The site on this bacterial CARD domain-containing protein posed a problem of mixed chemistry. Its largely helical surface set hydrophobic side chains (phenylalanine, leucine and methionine) among several acidic ones and a lysine, so a binder had to cover the greasy parts while accommodating the charges.

The target sequence was: MEQREIELIEQLVGQDSEINALWNQHNEFKKLIDKMEAKSYLSDTETQEVKELKKKKLAGKTKLQALLDKHK

The starting binder, a nanobody, was: QVQLQESGGGLVQAGSSLRLACAATGSFDYLLRMGWYRQAPGKQRGMVAIIAESGGADYADSVKGRFTISRDNAKNTVYLQMNSLKPEDTATYYCHARALVRSGSSFKIGSYWGQGTQVTVSS

Co-folded model of the target and the binder:
Amino acid sequence: MEQREIELIEQLVGQDSEINALWNQHNEFKKLIDKMEAKSYLSDTETQEVKELKKKKLAGKTKLQALLDKHK
Amino acid sequence: QVQLQESGGGLVQAGSSLRLACAATGSFDYLLRMGWYRQAPGKQRGMVAIIAESGGADYADSVKGRFTISRDNAKNTVYLQMNSLKPEDTATYYCHARALVRSGSSFKIGSYWGQGTQVTVSS
């Protein structure tokens, strides 16, 4: 995410509950994915789980960006 | 918490078919993976079949071509179609799920198991 988008999100999280929820979800996916990818070894199952989490994170980011466009 | 409930086990003759089902209930965001494991007396629990949320499946070599795993994401249910059953397939079959759940505000992935269902295949 671009820094200017992050700044807009942070201005809006107190005003828009959907933006707040999507931003929180985005950050939680990022934390979990980073934790999993920092491991020295991932099983085939865990590798597939990371791939699925990344898809879910991207879908949420896309929805968040669409909501931000309404504030431009 | 995730609760898993198996059904469909029983006593059958060799060569017969059975279909196991496992329904997930409780509090979770996603069921990332579901599967079936089995344990015969005196043996360790081993993977039988697993299926990702997207539908990708993997099988133990001993069941390939005979067993088919599937899932219905709308019902949070996984199925195991077991064909051409052999006495060697006799075991307790356990449903397993890897679920994305919340601990407070944080995401985590947990492993959850059913109570097991007995499958007995006689010659």

Residues are numbered sequentially along each chain, not by an antibody scheme. All structures and effects described here were computed, and none was measured. Each variant was built on the best design so far, called the baseline.

## Variant 1

Gly56Val changed a CDR2 residue with no steady contact. In CDR3, Ser105Thr replaced a serine grazing target Glu28, and Phe107Tyr a ring lying against target Gln25, Glu28 and Phe29. In the modelled complex, the variant bound about as favorably as the baseline, which stayed. Tyr107 kept the ring's contacts and Thr105 made a backbone hydrogen bond to target Asn24, but the binder's Leu100 and Ile109 lost some hydrophobic packing, perhaps offsetting that gain.

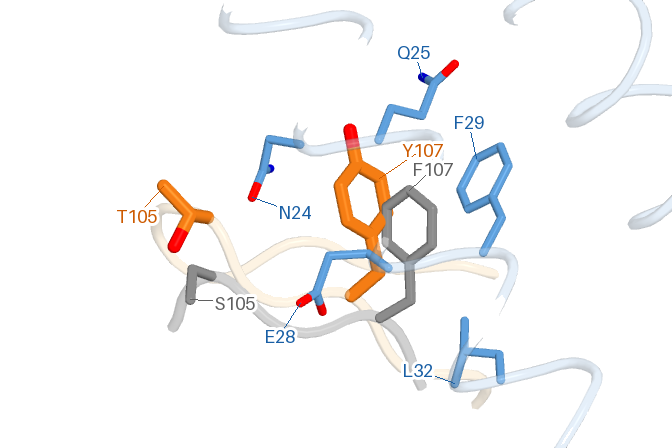
Phe107Tyr and Ser105Thr near target Asn24, Gln25, Glu28 and Phe29, with old side chains gray, new ones orange and target residues blue. The close-ups each come from a single predicted structure, whose polar contacts are dashed; the text goes by what most predictions agree on, which may be fewer bonds.

## Variant 2

Arg33Lys altered a CDR1 contact with target Thr45, Glu53Met removed a CDR2 salt bridge to target Lys56, and Leu100Tyr enlarged a CDR3 residue resting on target Phe29 and Leu53. Predicted affinity fell sharply. The variant could not be placed reliably, so no contacts explained the loss.

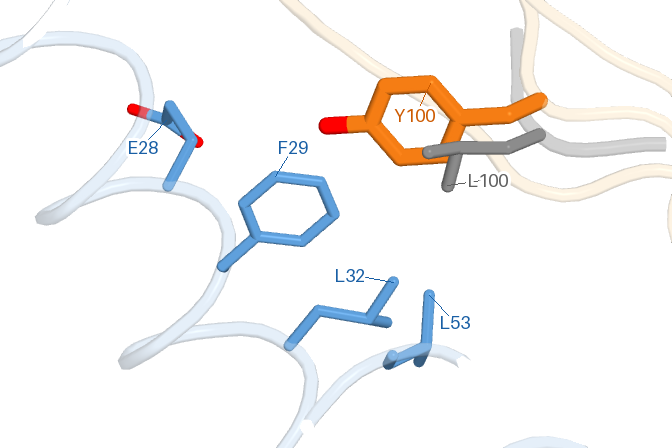
Leu100Tyr, laid onto the baseline pose, near target Phe29 and Leu53.

## Variant 3

Tyr30Gln replaced a CDR1 ring against target Lys56, Arg33Glu reversed the charge beside target Thr45, and Arg98Met removed a CDR3 salt bridge to target Glu49. The variant showed greatly reduced predicted binding. Its placement was uncertain, but trading two positive charges for a negative one plausibly suited this acidic surface poorly.

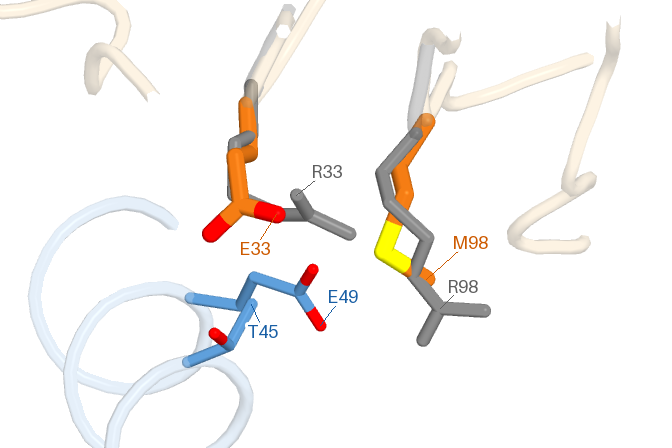
Arg33Glu and Arg98Met, laid onto the baseline pose, near target Thr45 and Glu49.

## Variant 4

Gly56Val and Phe107Tyr returned, the latter at the ring beside target Phe29, now with Asp58Glu at a CDR2 position lacking steady contact. The modelled variant bound more favorably and became the baseline. Glu58 hydrogen-bonded to target Ser43, Thr45 and the backbone of Asp44 and Thr45. Val56 met target Asp44 and Gln48, and Tyr107 added a hydrogen bond to Gln25. Comparison with variant 1 suggested that glutamate's longer reach mattered, although the two also differed at binder position 105.

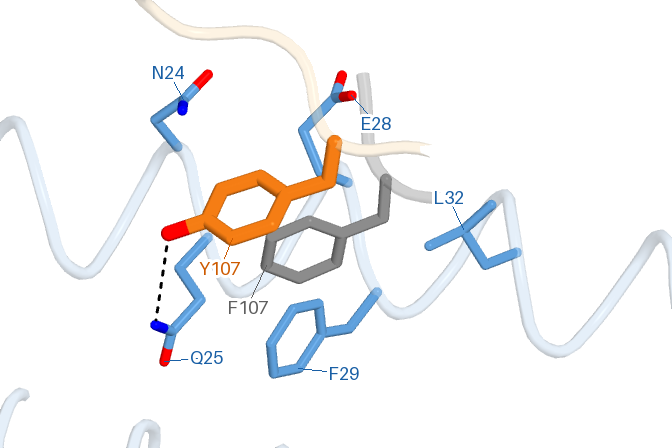
Phe107Tyr beside target Gln25, Glu28 and Phe29.

## Variant 5

Tyr30Asp replaced the ring on target Lys56, Ala52Thr enlarged a CDR2 residue against target Thr45 and Gln48, and Leu100Phe changed a contact with target Phe29. The variant lost predicted affinity. Asp30 formed a salt bridge with target Lys56 and Thr52 a hydrogen bond with target Glu52, but the pose shifted. Lost contacts at the binder's Leu32, Ile50 and Glu58 may have outweighed these gains.

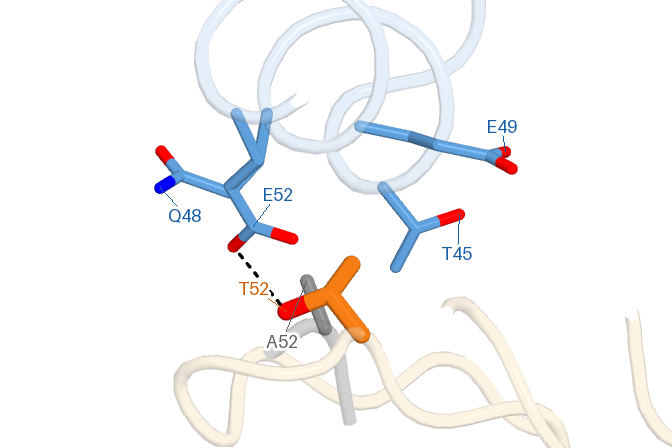
Ala52Thr among target Thr45, Gln48, Glu49 and Glu52.

## Variant 6

Leu32Phe enlarged a CDR1 residue against target Glu49, Ile50Thr shortened a CDR2 contact with target Thr45, and Glu58Asp shortened the side chain bonded to target Ser43 and Thr45. Predicted binding was essentially unchanged, and the baseline stayed. In a shifted pose, Thr50 and Asp58 lost touch with the target, while Phe32 spread across target Glu49, Glu52 and Leu53. Extra packing there and in CDR3 apparently compensated.

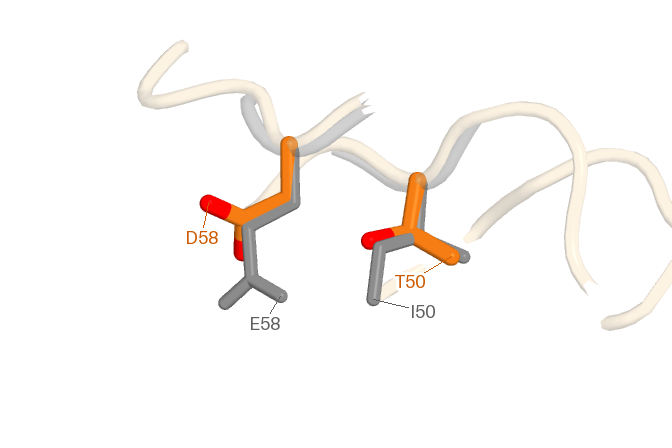
Glu58Asp and Ile50Thr, with the old binder laid onto the new pose and no target residue close enough to draw.

## Variant 7

Leu32Ala trimmed the contact with target Glu49, Ala52Pro altered the residue against target Thr45 and Gln48, and Leu100Phe again changed the contact with target Phe29. The modelled variant bound far less favorably. Phe100 reached target Leu53, but Ala32 only brushed Glu49, and both Pro52 and the binder's Ser54 lost target Gln48. Thinner CDR1 and CDR2 contacts were a likely cause.

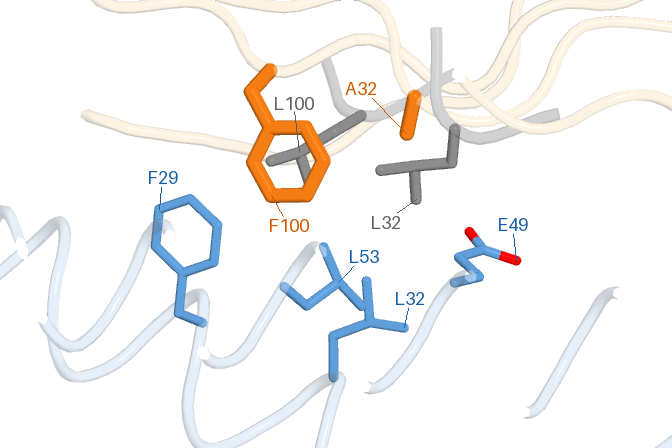
Leu100Phe and Leu32Ala near target Phe29, Leu32, Glu49 and Leu53.

## Variant 8

Tyr30Met, Leu32Ile and Ile50Tyr changed residues resting on target Lys56, Glu49 and Thr45, respectively. Computed affinity dropped. Ile32 kept its partner, but Met30 moved to target Glu52 and Tyr50 scarcely reached Thr45. The binder's Glu53 also lost its salt bridge, so target Lys56 may have been less well satisfied.

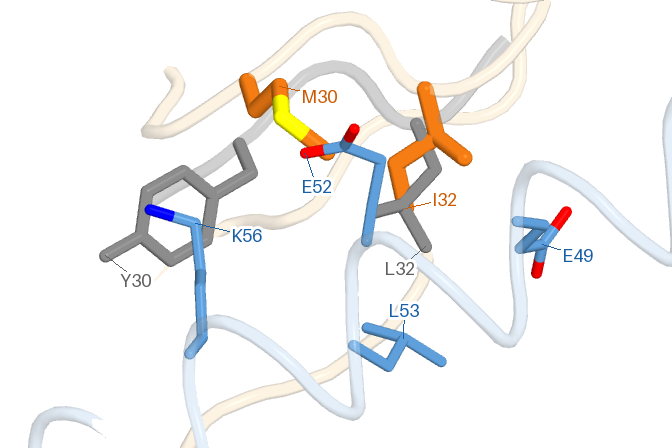
Tyr30Met and Leu32Ile near target Glu49, Glu52, Leu53 and Lys56.

## Variant 9

Tyr30Phe removed the hydroxyl from the ring on target Lys56, Glu53Ser removed the salt bridge to that lysine, and Arg98Leu the one to target Glu49. The variant showed reduced predicted binding. Phe30 covered target Glu52 and Lys56, but Leu98 hardly reached Glu49 and Tyr107 lost hold of target Glu28. Losing Arg98's charge pairing was a plausible cost.

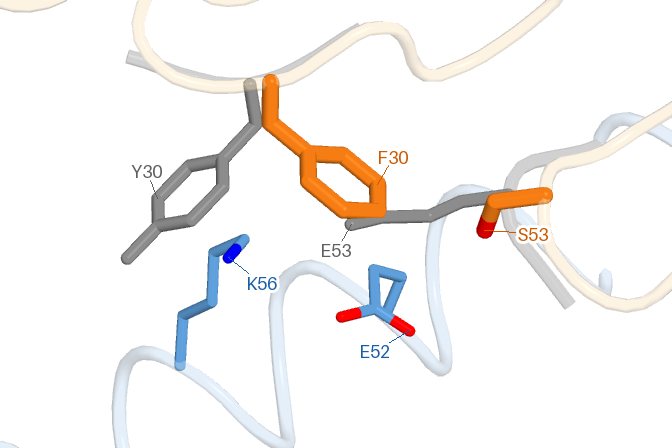
Tyr30Phe and Glu53Ser beside target Glu52 and Lys56.

## Variant 10

Tyr30Phe was tried again at the ring on target Lys56, with Arg33Ser, replacing an arginine by then paired with target Glu49, and Ser106Arg, at a CDR3 residue grazing target Glu28. The modelled variant bound more favorably and became the baseline. Phe30 added target Glu52, Ser33 hydrogen-bonded to Glu49, and the binder's Leu32 reached target Leu53. Closer CDR1 packing may have outweighed Arg106's proximity to target Lys31 and the loss of the binder's Glu53 salt bridge.

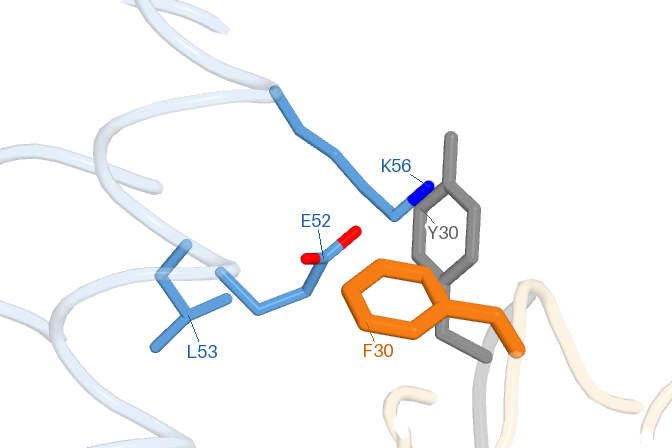
Tyr30Phe near target Glu52, Leu53 and Lys56.

## Variant 11

Ala52Gly removed a methyl against target Thr45 and Gln48, Ser54Arg replaced a hydrogen-bond partner of Gln48, and Tyr107Asp replaced the ring on target Gln25, Glu28 and Phe29. Predicted affinity dropped steeply. No dependable pose emerged, though exchanging an aromatic ring for a carboxylate beside Glu28 was probably costly.

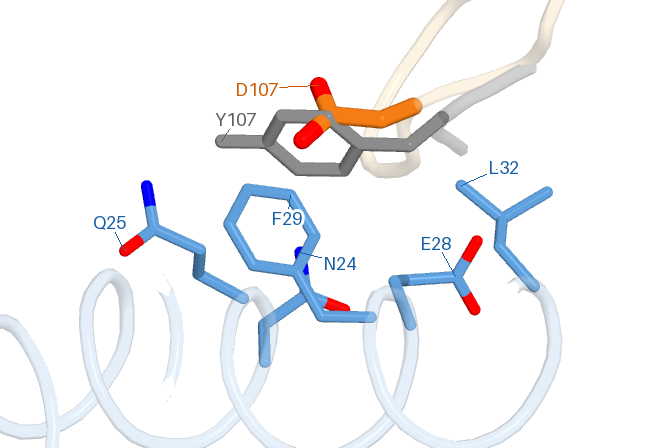
Tyr107Asp, laid onto the baseline pose, near target Gln25, Glu28 and Phe29.

## Variant 12

Glu53Ser removed an acid lying against target Glu52, Ser105Thr changed a residue with a backbone hydrogen bond to target Asn24, and Ser111Asp altered a CDR3 position without steady contact. Predicted binding improved, making this the baseline. Thr105 kept the bond, Asp111 stayed clear, and the binder's Leu32 gained target Glu52. Ser53 probably relieved repulsion, at little cost now that the salt bridge to target Lys56 was already gone.

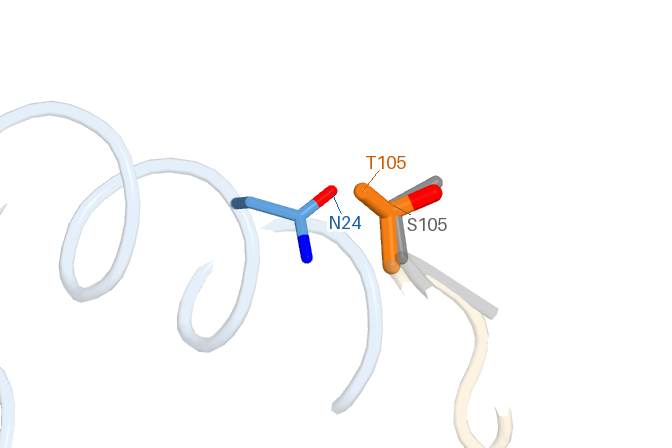
Ser105Thr beside target Asn24.

## Variant 13

Ala52His enlarged the residue against target Thr45 and Gln48, while Lys108Val and Ile109Leu changed CDR3 residues that respectively grazed and rested on target Leu32. The modelled variant bound less favorably. His52 reached target Glu52, but the binder's Phe30 and Leu32 lost it, and Leu109 made only glancing contacts. Histidine may have crowded CDR1 away.

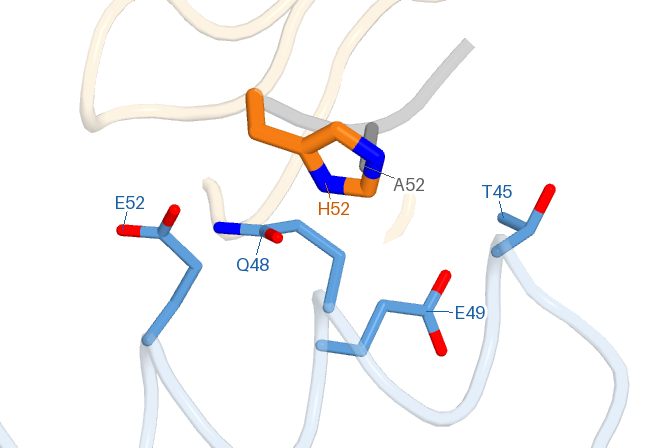
Ala52His among target Thr45, Gln48, Glu49 and Glu52.

## Variant 14

Phe30Leu replaced the ring on target Glu52 and Lys56, while Ser33Arg and Ser54Tyr replaced hydrogen-bond partners of target Glu49 and Gln48. The variant lost predicted affinity. Leu30 kept both contacts, Arg33 regained its salt bridge, and Tyr54 bonded to target Glu52 and Lys55. The added bulk may have loosened neighboring packing, since the binder's Leu32 and Arg98 each lost some.

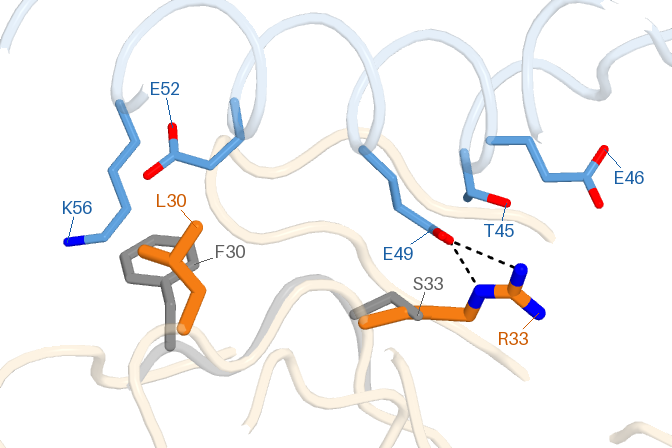
Phe30Leu and Ser33Arg near target Glu49, Glu52 and Lys56.

## Variant 15

Ser53Asp changed a residue grazing target Glu52, Arg98Lys the partner of target Glu49, and Tyr107Lys the ring on target Gln25, Glu28 and Phe29. Predicted binding was greatly reduced. Lys98 paired with target Glu46 and Glu49, but Asp53 restored the like-charge contact and Lys107 lost the ring's hydrogen bonds and its contact with Glu28. Both changes probably hurt.

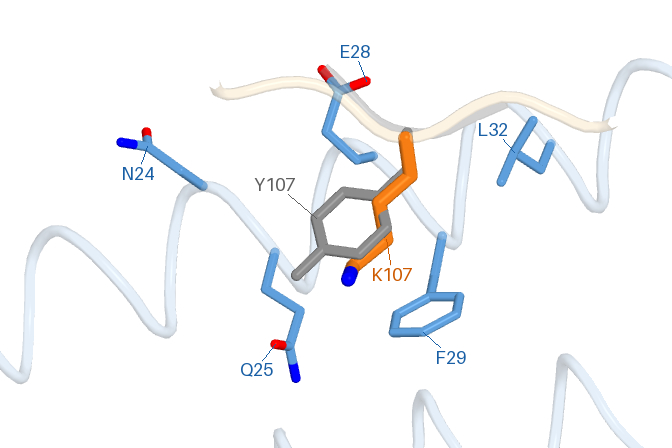
Tyr107Lys beside target Gln25, Glu28 and Phe29.

## Variant 16

Ala57Gln and Lys108Thr changed residues lightly touching target Thr45 and Leu32, and Arg98Gln removed the salt bridge to target Glu49. The modelled variant bound far less favorably. Gln98 made no steady contact, and the binder's Ser33 and Ser53 formed new hydrogen bonds to Glu49, apparently a poor substitute for a countercharge.

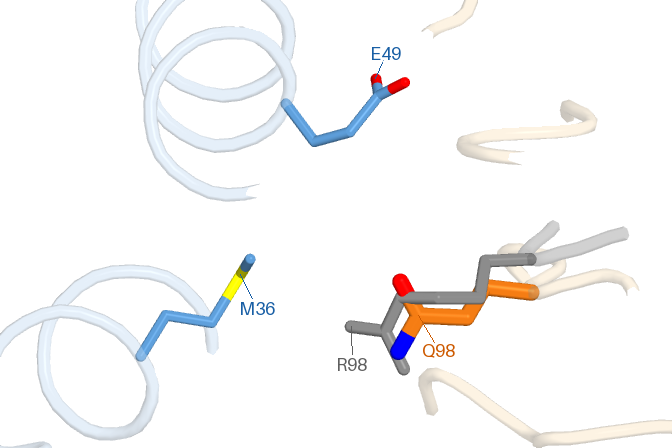
Arg98Gln near target Met36 and Glu49.

## What the predictions favor

Variant 12 was the best overall, with a confidently modelled interface and far better predicted binding than the start. It carried Tyr30Phe, Arg33Ser, Glu53Ser, Gly56Val, Asp58Glu, Ser105Thr, Ser106Arg, Phe107Tyr and Ser111Asp.

Its sequence was: QVQLQESGGGLVQAGSSLRLACAATGSFDFLLSMGWYRQAPGKQRGMVAIIASSGVAEYADSVKGRFTISRDNAKNTVYLQMNSLKPEDTATYYCHARALVRSGTRYKIGDYWGQGTQVTVSS

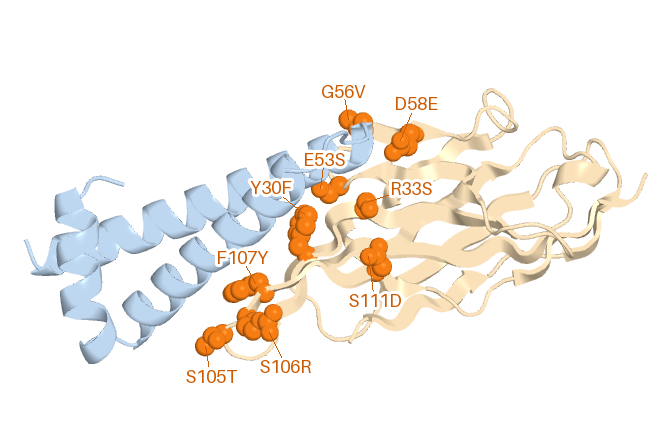
The final complex, with the target pale blue, the binder pale orange and side chains that differ from the start as orange spheres.

Because edits came in groups, each preference remained an inference. The predictions favored an aromatic ring at binder position 107 against target Gln25, Glu28 and Phe29, and arginine at 98 paired with target Glu49. They favored hydrophobic side chains at 30 and 32 over target Glu49, Glu52, Leu53 and Lys56, with Leu100 and Ile109 covering target Phe29 and Leu32. Small residues suited binder positions 33, 52, 53 and 54, while Glu58 supplied useful but dispensable hydrogen bonds to target Ser43 and Thr45.

The changes to avoid were replacing Arg98 or Ala52, putting a charge at 107, and leaving an unpaired acid facing target Glu52. New salt bridges often came with lost packing elsewhere and did not by themselves signal better predicted binding.